Nanobody variants against a four helix bundle protein

The target is a four helix bundle protein from the Patescibacteria group.

Target sequence: MNRSKKSFKLEDLSSYKISADLSNIIYRLVKEWTFLDQKTVGLQWIRSTDSIAANIAEGFGRFHKKDKIKFFYNARASVYESAHWAKVTKERELLSEEDYKIIMKLIQKLPKELNFLIKFTNINLTI

Starting nanobody, numbered sequentially along the chain: AVQLQASGGGFVQPGGSLRLSCAASGFTDISDPTNWFRQAPGKEREFVSEIFGDGSTTYYADSVKGRFTISRDNSKNTVYLQMNSLRAEDTATYYCAKTVLGGRGRPRKDYWGQGTQVTVSS

Computed backbone of the complex, before any changes:
């Protein structure tokens, strides 16, 4: 449900909501892996995935649009890294093809949502 | 115990509306997807709609786009399917399902609710 542009909260941003869902799913999956897999690919996947929402949150809290947009670009870069680790995870048989497809539904939405957020920020702020 | 309860089906004329509900109990994580499927007599079960989390991401079959809306009320742990502009071909038993993604050593788990009948006829 969309709200007025002037009353946006962090949790109203679709990019933030999608990345938070993704972080919850990835953490739960990795939590059940062996220690070796957790310490190697698991660590990298959780870190890159959590960075998406974290960078969105930091950009949201920044005052100047230039700072905001920098963090939103960092979030977008983290989406591609998370996608990389999702593929590695599937190739190492830590993630089924079916679950990979579900995860990729979320990952594939994020670049578009972040691009909208960046454009919105650039257009609607003067400083 | 994990349980899904679908409700809200009924008889409606073409062009009418119905709202289906899928109440979930026993689930602690809402991030995994919830789906609606339907099955008409003599046909294979088909995908209708999908929702992640509190509505962050939704998907629709082409046959229902623009007429059906999936949503979630987290305070009631309930997923809804608002069906507008109903057609005779929407007649089916509608099922809600939740997929809890699995990992190594634990298989993916699909949970299915009981079906609710939707009949669209003049």
């Amino acid at each position: 449900m969309n709200r007025s542009k002037k009353s946006f909260k962090l949790e109203d941003l679709s990019s933030y909501k999608i990345s938070a869902d993704l972080s919850n799913i990835i953490y739960r999956l990795v939590k059940e892996w062996t220690f070796l897999d957790q310490k190697t690919v698991g660590l990298q996947w959780i870190r890159s995935t959590d960075s998406i929402a974290a960078n969105i949150a930091e950009g949201f809290g920044r005052f100047h649009k230039k700072d905001k947009i920098k963090f939103f670009y960092n979030a977008r870069a983290s989406v591609y890294e998370s996608a990389h680790w999702a593929k590695v995870t599937k190739e190492r048989e830590l993630l089924s093809e079916e679950d990979y497809k579900i995860i990729m539904k979320l990952i594939q939405k994020l670049p578009k949502e972040l691009n909208f957020l960046i454009k919105f920020t650039n257009i609607n702020l003067t400083i | 115990a994990v349980q899904l309860q679908a409700s809200g089906g009924g008889f409606v004329q073409p062009g009418g509306s119905l709202r289906l509900s899928c109440a979930a109990s026993g689930f602690t994580d809402i991030s995994d997807p919830t789906n609606w499927f339907r099955q008409a007599p003599g046909k294979e079960r088909e995908f209708v709609s999908e929702i992640f989390g509190d509505g962050s991401t939704t998907y629709y079959a082409d046959s229902v786009k623009g007429r059906f809306t999936i949503s979630r009320d987290n305070s009631k742990n309930t997923v809804y399917l608002q069906m507008n502009s109903l057609r005779a071909e929407d007649t089916a038993t509608y099922y809600c399902a939740k997929t809890v993604l699995g990992g190594r050593g634990r298989p993916r788990k699909d949970y299915w609710g009981q079906g609710t009948q939707v009949t669209v006829s003049s």

All structures and effects described here come from computation and not from experiment.

The p.Phe52Trp variant is one to drop, with far weaker predicted binding than the starting design, which serves as the template until a mutant improves on it. Binder Phe52, in CDR2, rests against target Ile102, Lys105 and Leu106. Tryptophan yields no reliable model of the complex, so its contacts are unknown, but the larger ring may not fit this mostly hydrophobic patch.

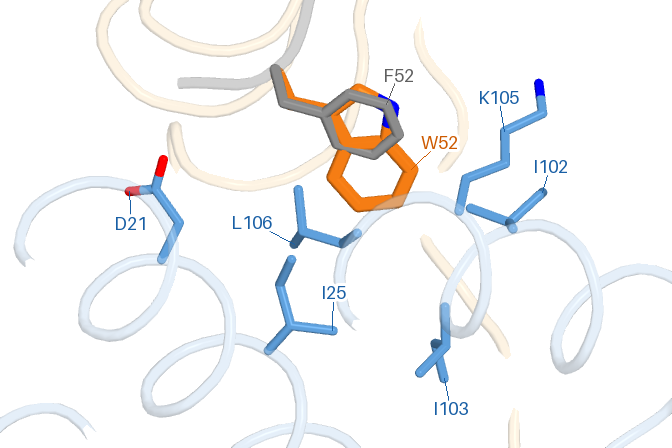
Replacement p.Phe52Trp, with the old side chain in gray, the new one in orange and target residues, including Ile102, Lys105 and Leu106, in blue. Here and below, any dashes link polar atoms that lie close in one sampled model; the text goes by what most predictions agree on, which may be fewer bonds.

The predicted binding call for p.Ser56Gly is a large gain. The CDR2 serine touches target Lys17 and Ile18 and hydrogen bonds to Asp21, whereas glycine bonds to Asp21 through its backbone. Binder Phe52 gains contact with target Asp21 and Ile25, and binder Asp29 with target Arg28, while binder Ser31 loses its hydrogen bonds to target Asp21 and Asn24. Removing the side chain plausibly lets the loop settle more closely against the helix. This mutant becomes the template.

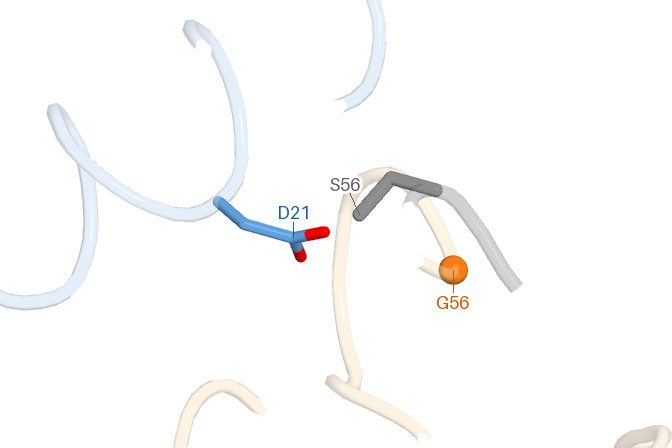
Replacement p.Ser56Gly beside target Asp21, with the old binder laid onto the new pose.

Probably, p.Gly55Asn leaves the binder holding the target far less tightly in the model. In the template, Gly55 of CDR2 makes a backbone hydrogen bond to target Asp21. The asparagine mutant cannot be placed with confidence, which suggests that this turn depends on the small size or backbone freedom of glycine.

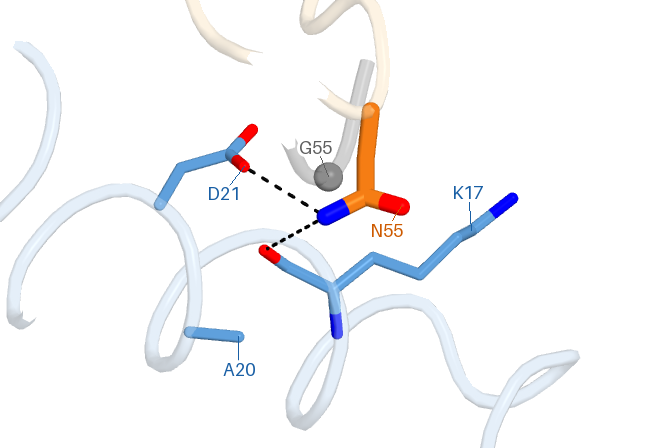
Replacement p.Gly55Asn with target Lys17, Ala20 and Asp21.

The p.Arg108Thr variant is set aside, as it is predicted to bind far worse. Binder Arg108, in CDR3, lies against target Glu98 and Asp99 and forms a salt bridge with the latter. No dependable pose emerges with threonine, whose short, neutral side chain may be unable to reach this acidic patch.

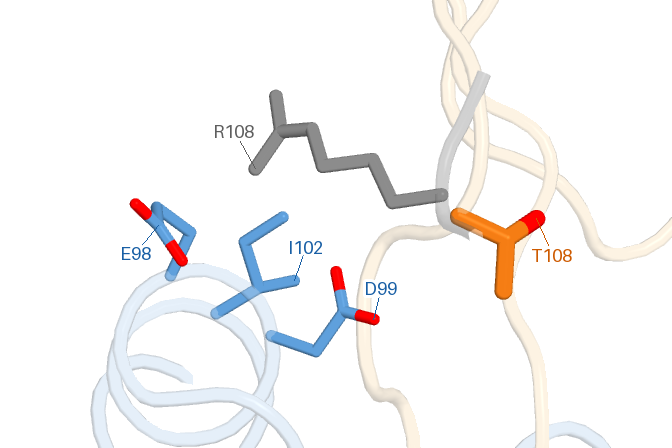
Replacement p.Arg108Thr laid onto the template's pose, with target Glu98, Asp99 and Ile102.

For p.Gly55Phe, the computed call is a large loss of binding. A bulky ring is added where the CDR2 backbone bonds to target Asp21. The resulting complex is too uncertain to read contacts from, though crowding between loop and helix is a reasonable guess.

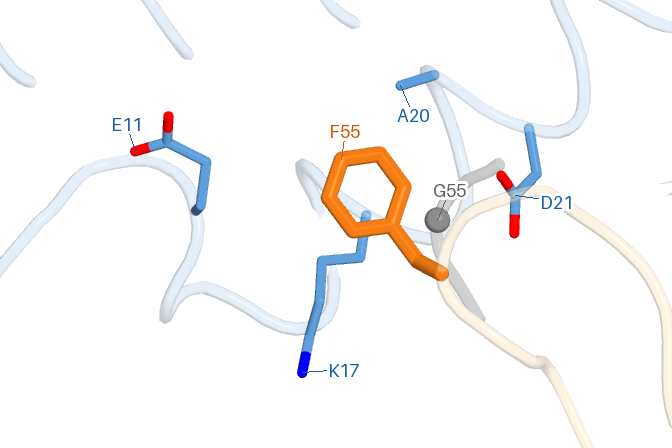
Replacement p.Gly55Phe with target Glu11, Lys17, Ala20 and Asp21.

The replacement p.Gly55Ser is expected to leave the binder much more weakly bound. Without a trustworthy pose, the fate of the backbone bond to target Asp21 is unknown. Serine is small, so bulk alone seems an incomplete explanation, and the turn may need backbone angles that only glycine adopts easily.

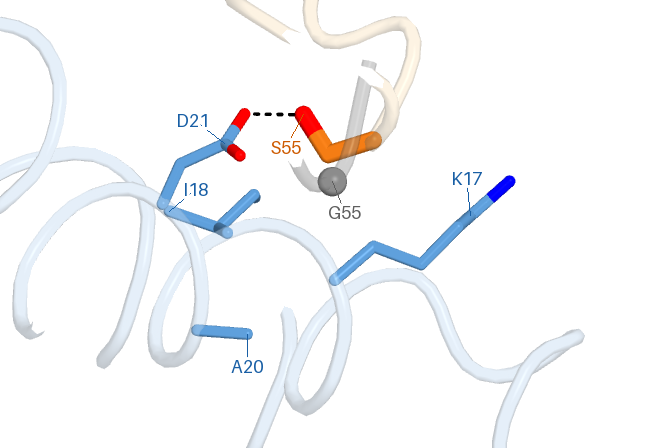
Replacement p.Gly55Ser with target Lys17, Ile18, Ala20 and Asp21.

The p.Ser31Asn variant is dropped for weaker predicted binding. Binder Ser31, in CDR1, only grazes target Asn24 and Ile25. Asparagine makes fuller contact with Asn24, and the backbone of binder Thr58 gains a hydrogen bond to target Lys109. However, binder Asp54 loses its hydrogen bond and packing with target Asn24, while also moving away from the like charge of Asp21. The new side chain may displace a better partner for Asn24.

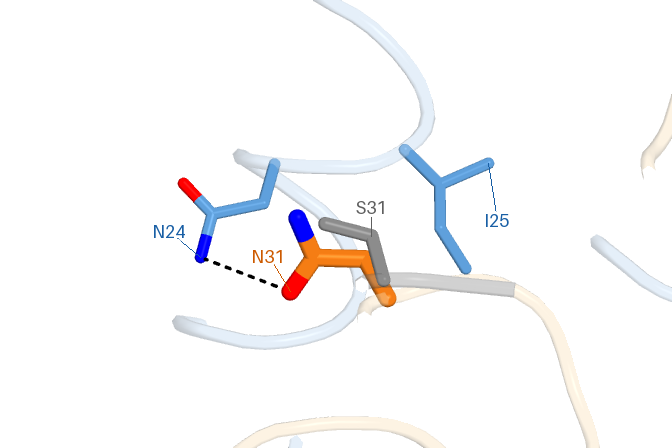
Replacement p.Ser31Asn with target Asn24 and Ile25.

The modelled binding call for p.Tyr59Leu is a loss. The CDR2 tyrosine lies along target Lys105 and Lys109 and hydrogen bonds to the backbone of Lys105. Leucine retains only the packing against Lys105, and binder Asp54 loses its hydrogen bonds to target Asp21 and Asn24. Tyrosine appears to suit this site because its ring can span the hydrocarbon parts of the lysines while its hydroxyl reaches the main chain.

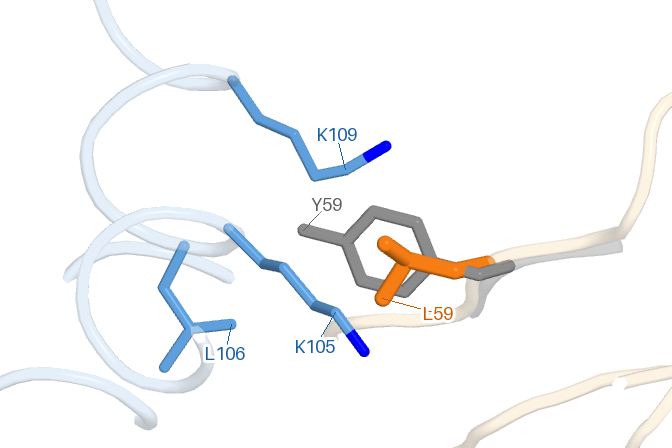
Replacement p.Tyr59Leu with target Lys105, Leu106 and Lys109.

By prediction, p.Ser31Gly leaves the binder far less tightly bound. The CDR1 serine's light contact with target Asn24 and Ile25 shrinks to a light contact with Ile25 alone. So small a change does not explain so large a loss, although glycine may make the loop too flexible.

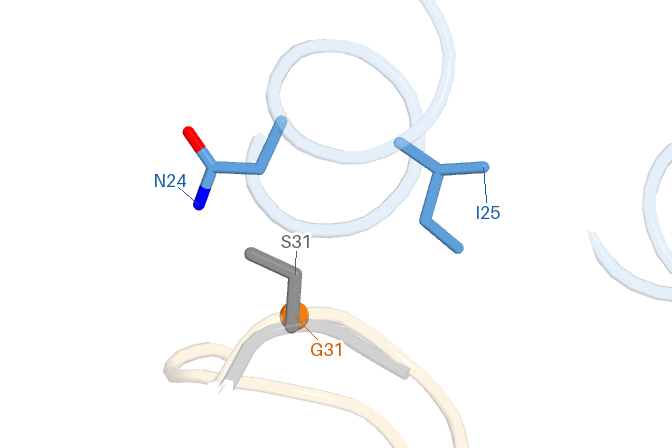
Replacement p.Ser31Gly with target Asn24 and Ile25.

The p.Asp54Arg variant is not kept, since it is computed to bind worse. Binder Asp54, in CDR2, sits close to the negative charge of target Asp21, so a positive residue looks attractive. Arginine keeps the backbone bond to Asp21 and the packing against target Asn24, but it forms no salt bridge and loses the hydrogen bond to Asn24. That bond may be worth more than relief from the repulsion.

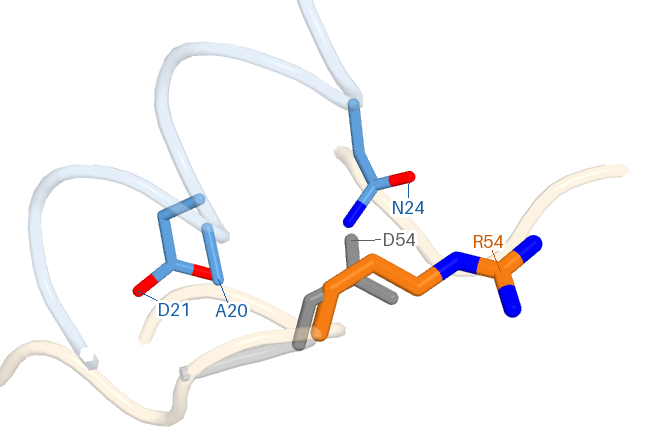
Replacement p.Asp54Arg with target Ala20, Asp21 and Asn24.

The predicted call for p.Thr57Met is a large loss of binding. Binder Thr57, in CDR2, nestles against target Ile18, Leu106 and Lys109 and bonds to Asp21 through both backbone and side chain. Methionine extends the packing to target Lys105 but gives up those bonds. Binder Ser31 regains its bonds to target Asp21 and Asn24, yet binder Phe52 withdraws from target Asp21 and Ile25, and binder Asp54 loses its bond to Asn24. Extra hydrophobic contact seems a poor substitute for threonine's polar anchoring.

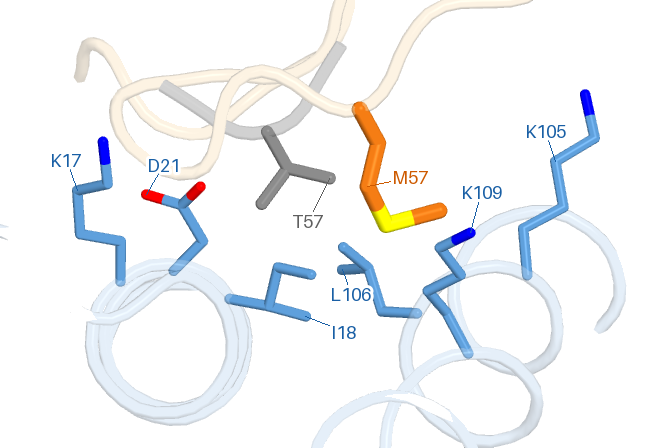
Replacement p.Thr57Met with target residues including Ile18, Asp21, Lys105, Leu106 and Lys109.

Probably, p.Thr58Gln leaves the binder holding the target about as tightly in the model. Both residues only brush target Lys109, so this CDR2 side chain appears to contribute little. The template keeps Thr58.

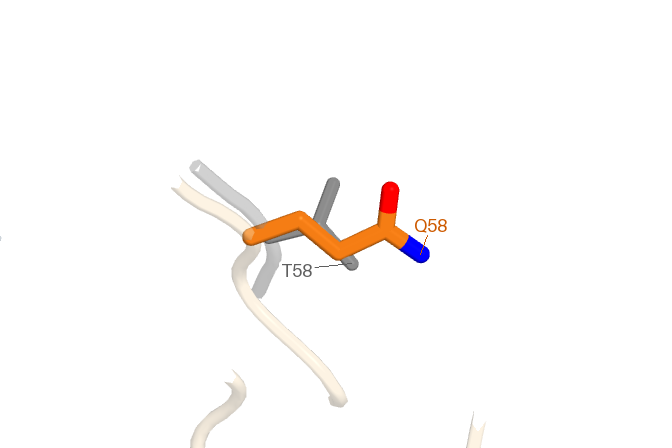
Replacement p.Thr58Gln, with no target residue close enough to be drawn.

The p.Gly55Glu variant is discarded, with far worse predicted binding. Where glycine bonds to target Asp21 through its backbone, glutamate gives no credible bound structure. Repulsion from Asp21 could contribute, but neutral replacements also fare badly, which points to the loss of glycine itself.

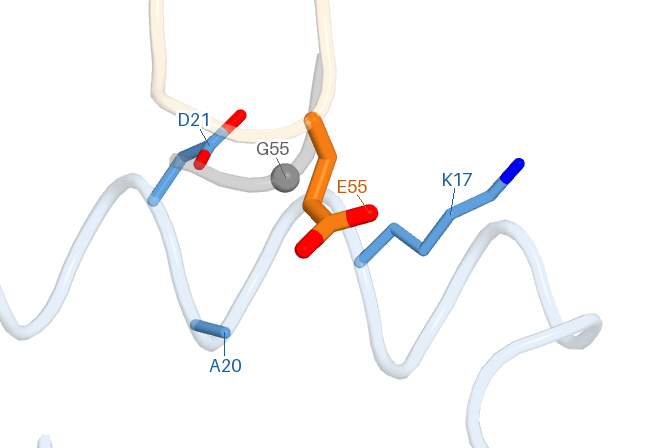
Replacement p.Gly55Glu with target Lys17, Ala20 and Asp21.

The computed binding call for p.Arg108His is a gain. Histidine keeps the packing against target Glu98 and Asp99 and trades the salt bridge for backbone and side-chain hydrogen bonds to Asp99. Elsewhere in CDR3, binder Gly103 and Arg104 gain hydrogen bonds to target Glu32, binder Gly105 bonds backbone to backbone with target Leu94, and binder Arg106 no longer sits near the like charge of target Arg28. Histidine may seat the whole loop better while still reaching Asp99, as threonine perhaps cannot. This mutant, which also carries p.Ser56Gly, becomes the template.

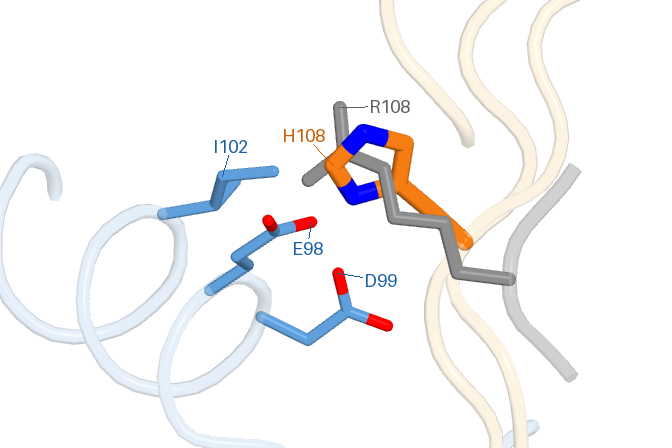
Replacement p.Arg108His with target Glu98, Asp99 and Ile102.

The replacement p.Gly55Lys is expected to leave binding far weaker than in the new template. Lysine preserves the backbone bond to target Asp21 and lies against Lys17, Ala20 and Asp21, while binder Ser31, Thr58 and Tyr59 pick up hydrogen bonds. Against this, binder Phe52 loses contact with target Asp21, and binder Asp54 draws away from target Asp21 and Asn24. The added contacts apparently do not make up for a disturbed CDR2 turn.

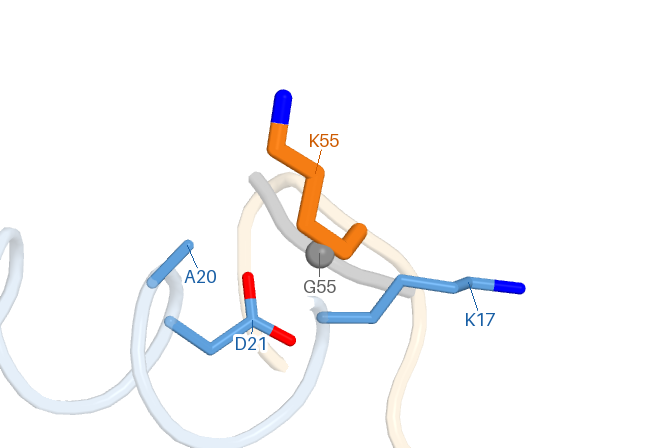
Replacement p.Gly55Lys with target Lys17, Ala20 and Asp21.

The p.Gly55Asp variant is one to drop, with much weaker modelled binding. No convincing pose shows whether the backbone bond to target Asp21 survives. Aspartate presumably upsets the turn as other side chains do, and it may add charge repulsion.

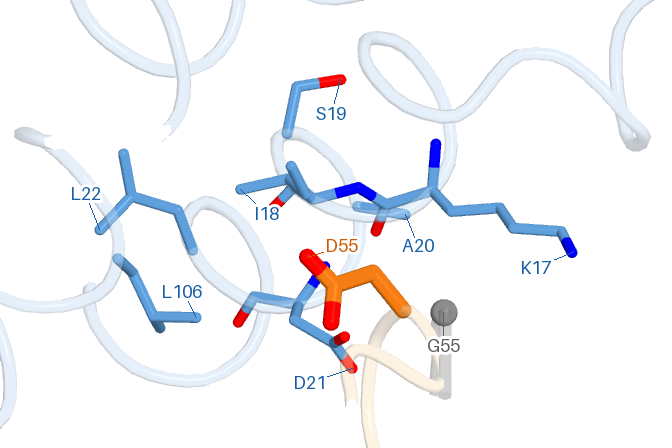
Replacement p.Gly55Asp laid onto the template's pose, with target residues including Lys17, Ile18, Ala20 and Asp21.

The predicted binding call for p.Arg104Gly is essentially no change. The CDR3 arginine leans on target Glu32 and Trp33 and bonds to the backbone of Glu32. Glycine instead makes a main-chain bond with target Leu94, while binder Gly103 and Gly105 lose their respective bonds to target Glu32 and Leu94. The loop tip seems able to rearrange at little cost. The template keeps Arg104.

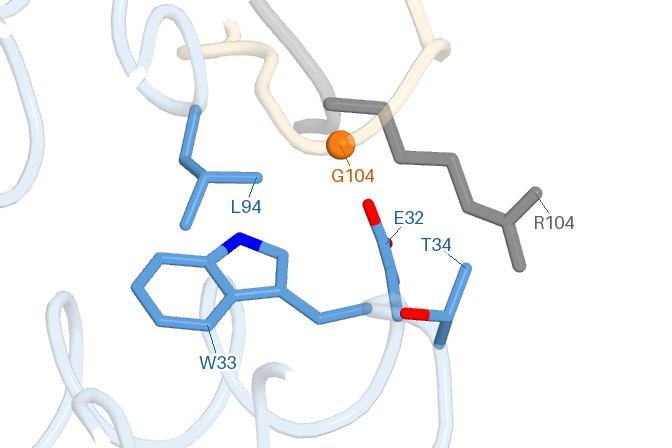
Replacement p.Arg104Gly with target Glu32, Trp33, Thr34 and Leu94.

Probably, p.Gly56Ala leaves the binder less tightly bound, according to the prediction. The CDR2 glycine's backbone bond to target Asp21 disappears, and alanine merely skims target Ser14. Binder Ser31 gains contacts with target Asp21 and Ile25, but binder Phe52 loses them, and binder Asp54 loses its hydrogen bond to target Asn24. This resembles the arrangement with serine at position 56, suggesting that even a methyl group holds the loop off the helix.

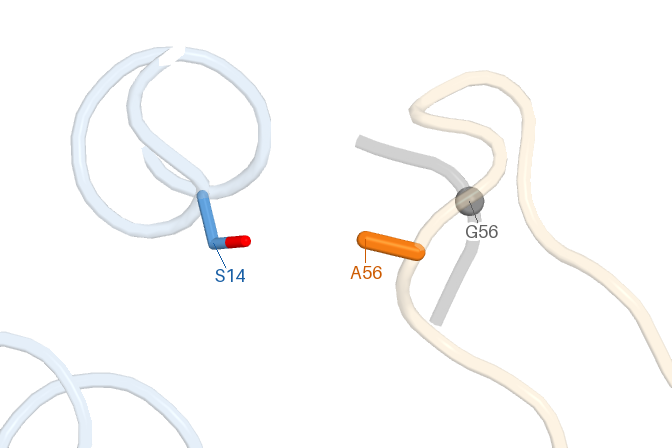
Replacement p.Gly56Ala beside target Ser14, with the old binder laid onto the new pose.

The best design of the series carries p.Ser56Gly and p.Arg108His. It is predicted to bind far better than the starting nanobody, and its interface is modelled with confidence.

Final sequence: AVQLQASGGGFVQPGGSLRLSCAASGFTDISDPTNWFRQAPGKEREFVSEIFGDGGTTYYADSVKGRFTISRDNSKNTVYLQMNSLRAEDTATYYCAKTVLGGRGRPHKDYWGQGTQVTVSS

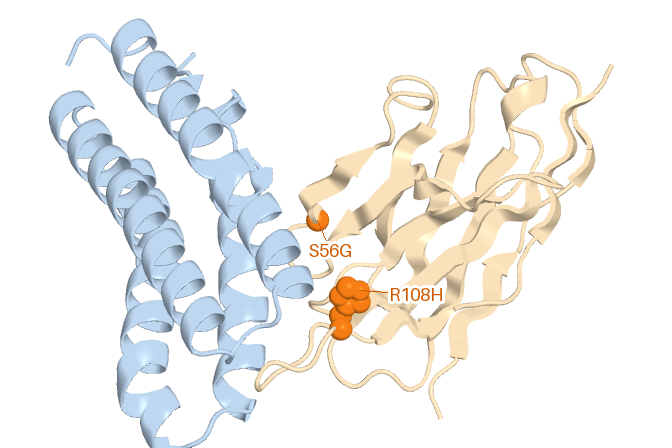
The final complex, with the target in pale blue, the binder in pale orange and the side chains that differ from the start as orange spheres.

The predictions favor a binder whose CDR2 backbone, from position 54 to 57, hydrogen bonds to target Asp21. That arrangement does best with glycine at 55 and 56, a threonine hydroxyl at 57, and aspartate at 54 to engage target Asn24. Beside it, they favor phenylalanine at binder position 52 against target Ile25, Ile102 and Leu106, and tyrosine at 59 across target Lys105 and Lys109. Serine is preferred at binder position 31 despite its modest contact, and histidine at 108 suits target Glu98 and Asp99 better than arginine or threonine.

The final model also has salt bridges from binder Asp32, Glu50 and Arg106 to target Arg28, Lys105 and Glu32, respectively, and sets binder Leu101 against target Leu29, Ile102 and Ile103, though no mutant tests these. Binder positions 58 and 104 each tolerate the replacement tried. The predictions argue against side chains at 55 or 56, a larger ring at 52, and hydrophobic replacements that remove hydrogen bonds at 57 or 59. They also give no support to placing a positive charge at 54 or 55 simply because target Asp21 is nearby.